The target was the divalent-cation tolerance protein CutA from Myxococcota.

Target sequence: MSEPGLRVLLCTAPAEVAPTLARQLLEARLIACANLLPGARALYWWEGELQDEEEVLMLMETPSERAAEAIAALEQAHPYEVPKILGLDPHAVNGPYLEWLRTVTRASAG

Starting minibinder sequence: SLEEEILELVKELIDQGRIEEVGQIFKDLVASGDPELRRIAARVLERASEEYGFPNENFRKAMPAIIEALREVYKKRGPQ

Predicted starting complex, target first:
Amino acid sequence: MSEPGLRVLLCTAPAEVAPTLARQLLEARLIACANLLPGARALYWWEGELQDEEEVLMLMETPSERAAEAIAALEQAHPYEVPKILGLDPHAVNGPYLEWLRTVTRASAG
Amino acid sequence: SLEEEILELVKELIDQGRIEEVGQIFKDLVASGDPELRRIAARVLERASEEYGFPNENFRKAMPAIIEALREVYKKRGPQ
Repeated sequence: MSEPGLRVLLCTAPAEVAPTLARQLLEARLIACANLLPGARALYWWEGELQDEEEVLMLMETPSERAAEAIAALEQAHPYEVPKILGLDPHAVNGPYLEWLRTVTRASAG
Repeated sequence: SLEEEILELVKELIDQGRIEEVGQIFKDLVASGDPELRRIAARVLERASEEYGFPNENFRKAMPAIIEALREVYKKRGPQ
């Protein structure tokens, strides 16, 4: 199978901001879609104490060539000082979705 | 409703370019720890983003101020 040419982005964000952050990236044509999964529990050590916080998991897709720009935009607009933004390369994608994804993330011809 | 009142106040402040006051409103809502006030903050921010859109000059200026104010609330939580 040929490489699919898209990147999956995972980002966690507070519920107060996640929908607006997704809208910002969509309006900028930097991502094709964002699925917002609430109720993600973040467990981690901080200053010697175990934290347990609730946030939203953002599942996003974009063409591979837009991924660096999308990550930079997420980082710039994110309310955390050190946000978690992960890029994943899928092994495969169905053709109609890839075609749609490229269409909706294409910068407008000017 | 309280959501509607806060939305109208936020819109008035955005229109007047009083972006630091907008940021403070969101900071106060989220820092309260009250689940309902936090939900109101989320809904007001989303509705404002829908009504203005990101190309809008006043909203473009307000959004970084809101984010910066919220960073002060989240800073003590450490990296995610």

All structures and binding effects described here were predicted by computation, and none was measured experimentally.

## Candidate 1: K76H

We began in a binder loop, where K76 made a backbone hydrogen bond to target W46. K76H was predicted to bind more weakly than the parent sequence, meaning the best design so far, and was set aside. The model could not place this variant reliably. Histidine offers the same backbone as lysine, so the original contact did not explain the loss.

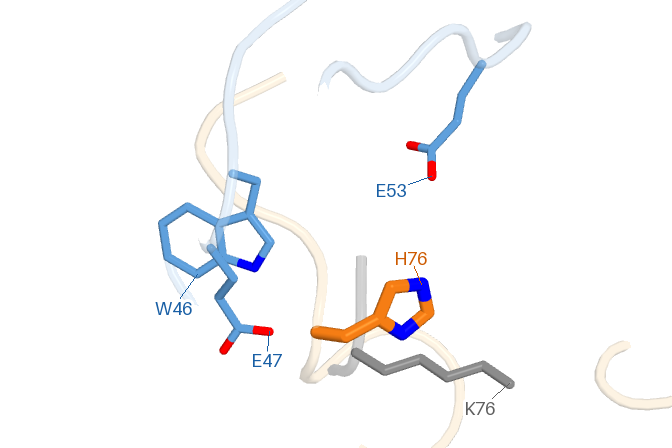
K76H near target W46, E47 and E53, with the old side chain in gray, the new one in orange and target residues in blue. Throughout, dashed lines are the polar contacts of just the one model drawn; a bond that most other predictions lack is treated as absent in the text.

## Candidate 2: R38K+E50R

On binder helix 3, R38 lay against target E16 and E50 against target R23, each forming a salt bridge. With R38K+E50R, predicted affinity was essentially unchanged, and the parent stayed. K38 preserved the packing and the salt bridge, as its positive charge would suggest. R50 still touched R23 but brought like charges together, at no evident net cost in this pairing.

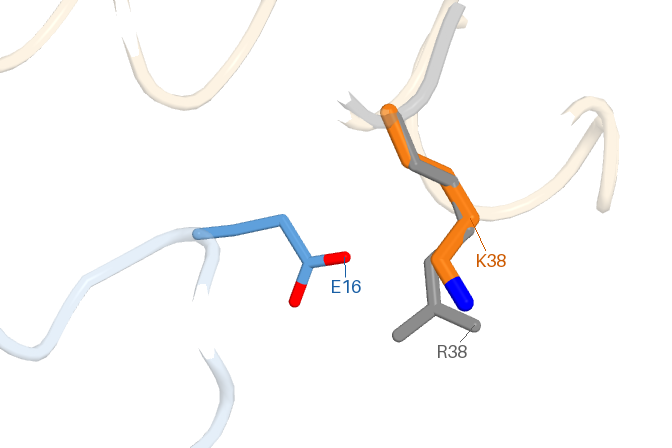
R38K beside target E16.

## Candidate 3: E46D+F54L

Binder E46, on helix 3, rested on target P19. Binder F54, in the following loop, covered target T20, R23 and Q24 and made a backbone hydrogen bond to E27. The double substitution was inferior by the score and was dropped.

D46 kept P19 and gained a salt bridge to target R23, while L54 touched only E27. Binder S49 gained a hydrogen bond to target T20, and binder R38 stopped packing against target E16. Losing the broad aromatic ring may have outweighed the gains, although neither substitution was tested alone.

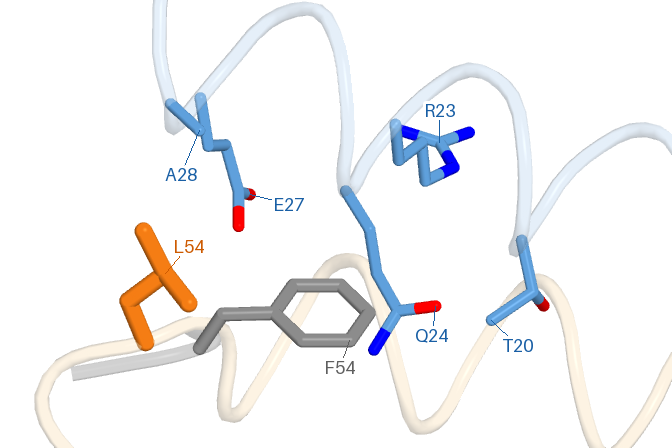
F54L with target T20, R23, Q24, E27 and A28.

## Candidate 4: E50R

Here E50R stood alone, replacing the binder glutamate that paired with target R23. Predicted affinity decreased, so the parent was retained. The arginine still leaned on R23, but the salt bridge was gone. That probably cost something in this setting, though the neutral result of R38K+E50R suggested that the cost depended on other residues.

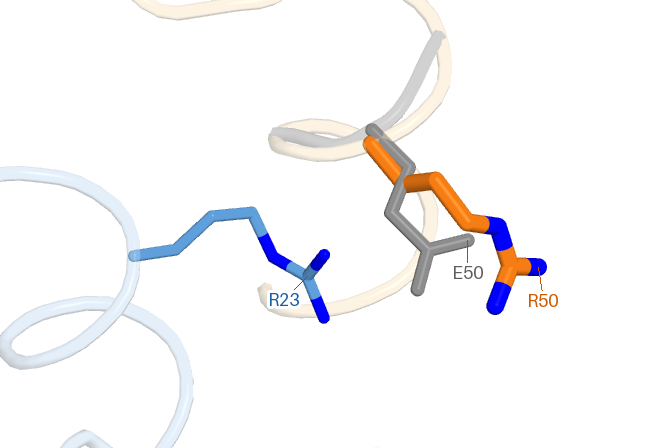
E50R beside target R23.

## Candidate 5: M63F

M63, on binder helix 4, was in contact with target T20. Its replacement by phenylalanine was predicted to strengthen binding, and M63F became the parent sequence. The ring kept T20 and also reached target Q24, while binder R38 gave up its packing against target E16. A larger, stiffer hydrophobic side chain probably covered this face of the target helix more fully.

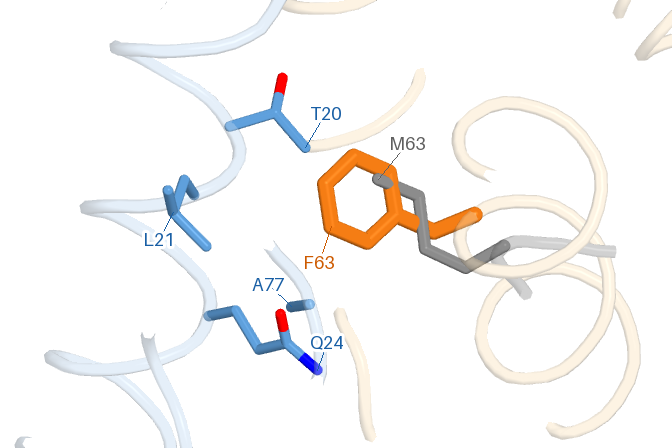
M63F with target T20, L21, Q24 and A77.

## Candidate 6: F59S+I67M

Both positions lay on binder helix 4, with F59 against target T20 and I67 against target V17 and P79. Predicted affinity for F59S+I67M was far lower, and we kept the parent.

M67 preserved isoleucine's contacts, but S59 had no lasting contact with the target. The surroundings shifted too: binder E46 traded target P19 for a salt bridge to R23, and binder S49 lost its hold on target T20 and R23. New contacts from binder R38 and R71 did not compensate. Removing the ring at 59 was the likelier cause, though the pair could not be separated.

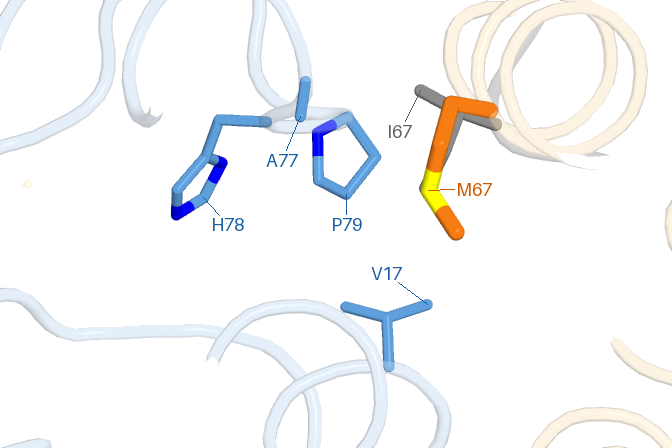
I67M with target V17, A77, H78 and P79.

## Candidate 7: L45N+E50Y

On binder helix 3, L45 sat against target V17 and T20, and E50 formed its salt bridge with target R23. This candidate was predicted to bind much more weakly and was discarded. No dependable bound arrangement emerged. Asparagine may have been too polar for the surface leucine had covered, and tyrosine could not supply a negative charge, so either could have contributed.

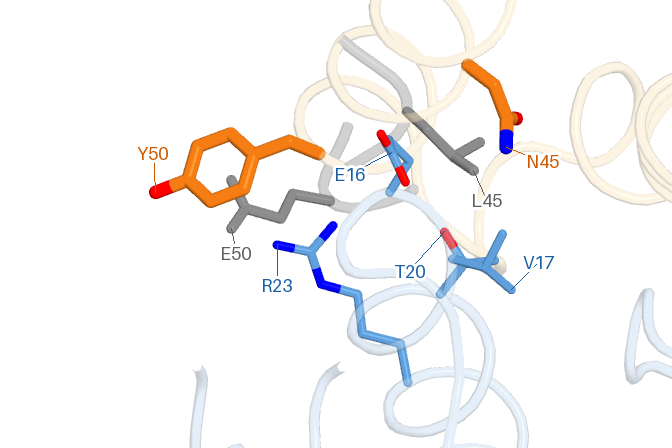
L45N+E50Y with target E16, V17, T20 and R23.

## Candidate 8: E46D+E50R

Two familiar substitutions now met in the M63F background, where binder E46 touched target P19 and binder E50 paired with target R23. Predicted affinity increased, and both were carried forward.

D46 stayed on P19 and formed a salt bridge to R23, while R50 lay against R23 despite their like charges. Plausibly, the aspartate took over as the partner of R23 and made a neighboring arginine easier to accommodate. The gain belonged to the pair in this background, since each substitution had also appeared in an inferior candidate.

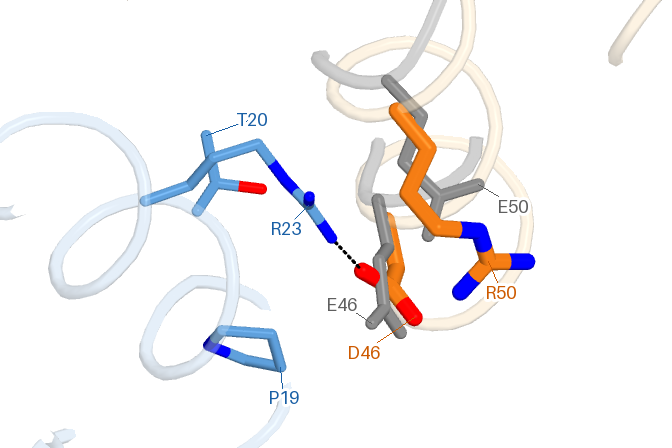
E46D+E50R with target P19, T20 and R23.

## Candidate 9: A42R+G78V

A42, on binder helix 3, sat against target E16, and G78, in the binder's terminal loop, made a backbone hydrogen bond to target Y44. Together, A42R+G78V was far inferior by the score, leaving the parent in place. The modelled complex was too uncertain to interpret. Arginine might have been too bulky despite its suitable charge, or valine might have blocked a backbone shape that glycine allowed.

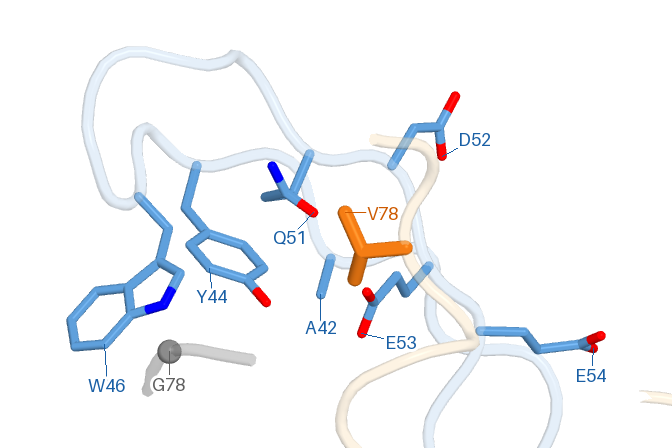
G78V, laid onto the parent's pose, near target Y44, W46 and Q51 to E54.

## Candidate 10: F54Q+Q80V

Binder F54 spanned target T20, R23, Q24 and E27. At the chain's end, binder Q80 hydrogen-bonded to target Y44 and touched both Y44 and E55. F54Q+Q80V was predicted to weaken binding greatly and was not kept.

Q54 held only E27, through packing and a hydrogen bond to its backbone, and V80 merely rested on Y44. Binder F59 and F63 lost target T20 and L21, respectively, and new contacts from binder I67 and R77 did not make up the difference. As with F54L, the missing ring was a plausible cause, though Q80V may have shared the cost.

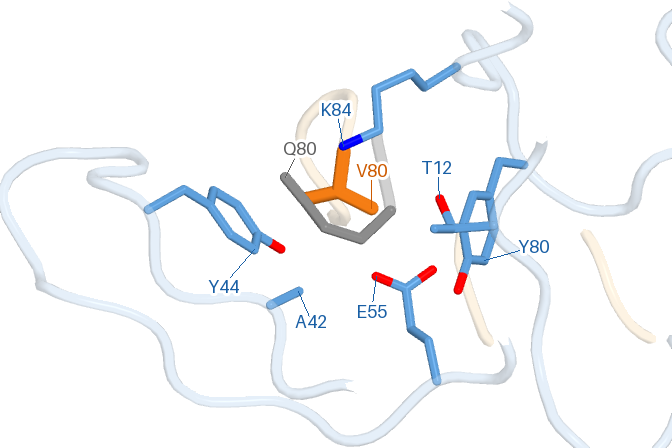
Q80V with target T12, A42, Y44, E55, Y80 and K84.

## Candidate 11: S49D+K76E

S49, on binder helix 3, touched target T20 and hydrogen-bonded to target R23, while binder K76 only grazed target W46. With both made acidic, predicted affinity decreased sharply, and the parent stood.

D49 gained a salt bridge to R23 but came close to the negative charge of target E27, and E76 made no stable contact. Binder D46 lost target P19, and binder F54 lost target R23. Repulsion and disturbed packing may have outweighed the new bridge, with the share due to K76E unresolved.

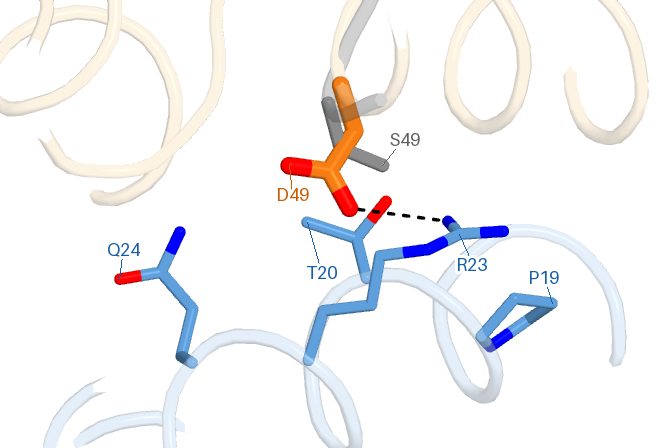
S49D with target P19, T20, R23 and Q24.

## Candidate 12: P55A+R71K

Binder P55, in the loop after helix 3, brushed target E27. R71, on binder helix 4, rested on target P79 and hydrogen-bonded to the target backbone at Q76 and H78. P55A+R71K was predicted to bind more tightly and became the new parent sequence.

A55 remained marginal to the interface, and K71 kept P79 but lost the hydrogen bonds. These contacts did not explain the gain. Replacing proline might have let the loop settle more comfortably, but neither substitution could be credited alone.

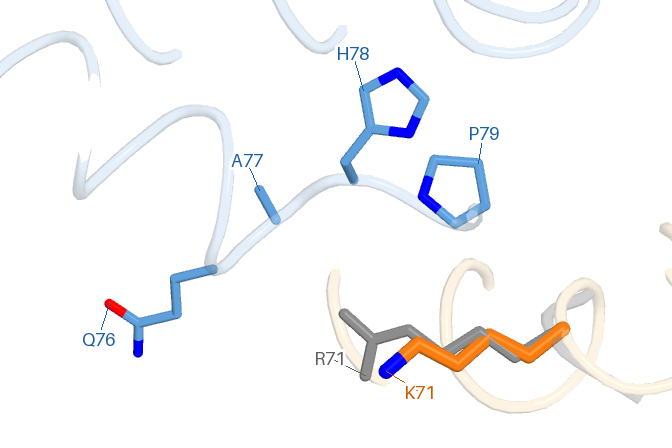
R71K with target Q76, A77, H78 and P79.

## Candidate 13: L45Y+G53E

Binder L45 covered target V17 and T20, while binder G53, in the nearby loop, had only a glancing contact with target E27. This pair gave a much lower predicted affinity and was rejected. The model found no trustworthy placement for it. Tyrosine may have been too large for leucine's space, and glutamate could have repelled E27 or strained the loop.

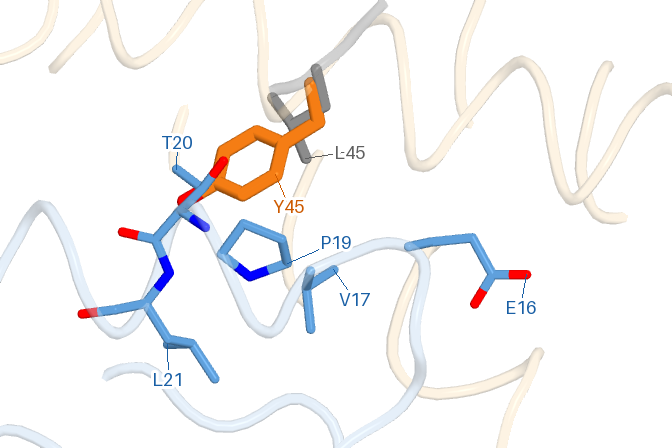
L45Y, laid onto the parent's pose, with target E16, V17, P19, T20 and L21.

## Candidate 14: L9R+R43E

Neither L9, on binder helix 1, nor R43, on helix 3, made a persistent contact with the target. L9R+R43E was about level with the parent by the score and was not adopted. Both new side chains stayed off the interface, which probably explained the tolerance, although binder Q80 lost its contact with target W46.

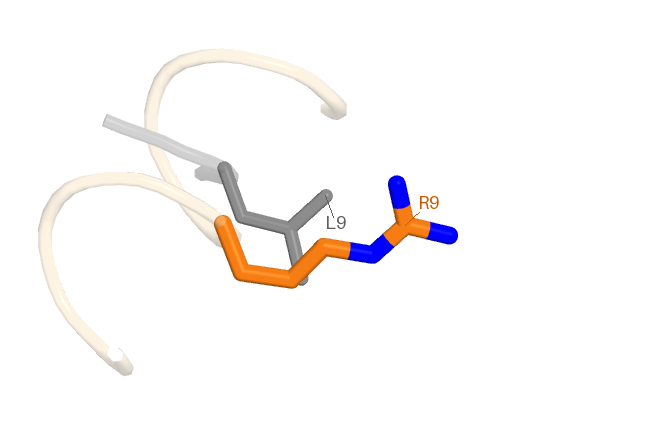
L9R, with no target residue close enough to be drawn.

## Candidate 15: E68Q

E68, on binder helix 4, had no regular partner on the target. Removing its charge with E68Q left predicted affinity about the same, and the parent remained. Glutamine found no partner either, suggesting that this charge mattered little to the interface.

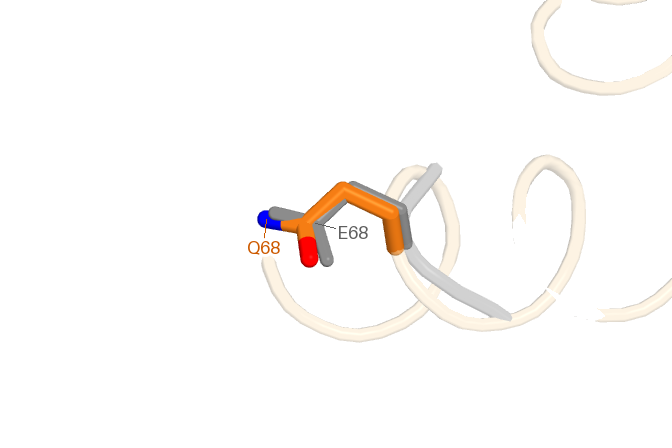
E68Q, with no target residue near enough to be shown.

## Candidate 16: F59I+K76S

Binder F59 lay against target T20, and binder K76 lightly touched target Y44. F59I+K76S was predicted to weaken binding and was left behind.

Neither new residue held a contact. Binder L45 and S49 gained hydrogen bonds to target T20, and binder Q80 moved from target W46 to Y44. Like serine before it, isoleucine at 59 lost T20, suggesting that the ring's reach mattered, though K76S could also have contributed.

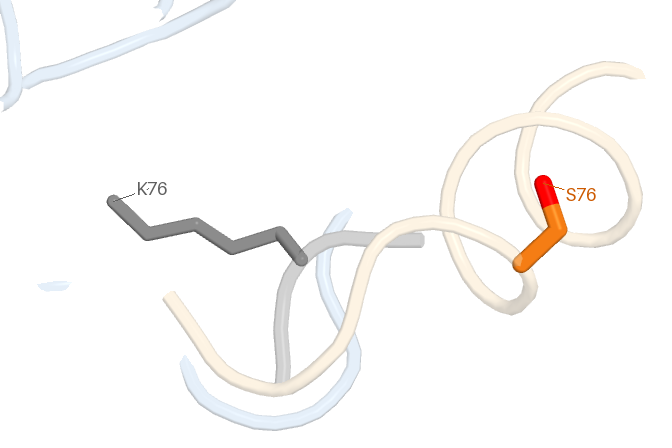
K76S, with the old binder laid onto the new pose and no target residue close enough to be drawn.

## What the predictions favored

The best design was candidate 12, carrying E46D+E50R+P55A+M63F+R71K. It was far superior to the start by the score, and its interface was modelled with confidence.

Final sequence: SLEEEILELVKELIDQGRIEEVGQIFKDLVASGDPELRRIAARVLDRASREYGFANENFRKAFPAIIEALKEVYKKRGPQ

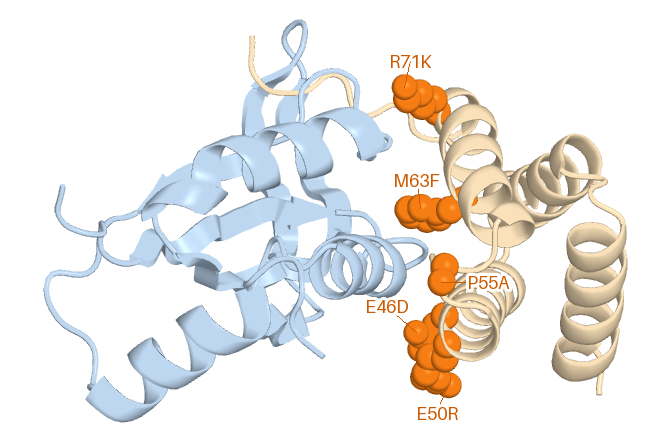
The final complex, with the target in pale blue, the binder in pale orange and side chains that differ from the start as orange spheres.

The predictions favored hydrophobic coverage of the target helix around T20, L21 and Q24, supplied by phenylalanines at binder positions 54, 59 and 63. The clearest evidence was M63F, the only gain from a single substitution. Binder L45 and I67 added aliphatic packing on target V17, while binder I67, K71 and Y74 gathered around target P79.

Target E16 was met by a positive charge at binder 38, a hydrogen bond from binder Y74 and packing from binder V30 and A42. Near target R23, the predictions favored a small, neutral hydrogen-bonding residue at binder 49, and R50 only in combination with D46, although the D46 salt bridge was not evident in the final model.

The changes to avoid, mostly inferred from pairs, were removing the rings at binder 54 or 59, making 45 polar or bulky, enlarging 42 or 78, and placing acids near target E27. Every candidate that replaced binder K76 also had lower predicted affinity. Overall, the predictions favored preserving close hydrophobic packing over adding salt bridges at its expense.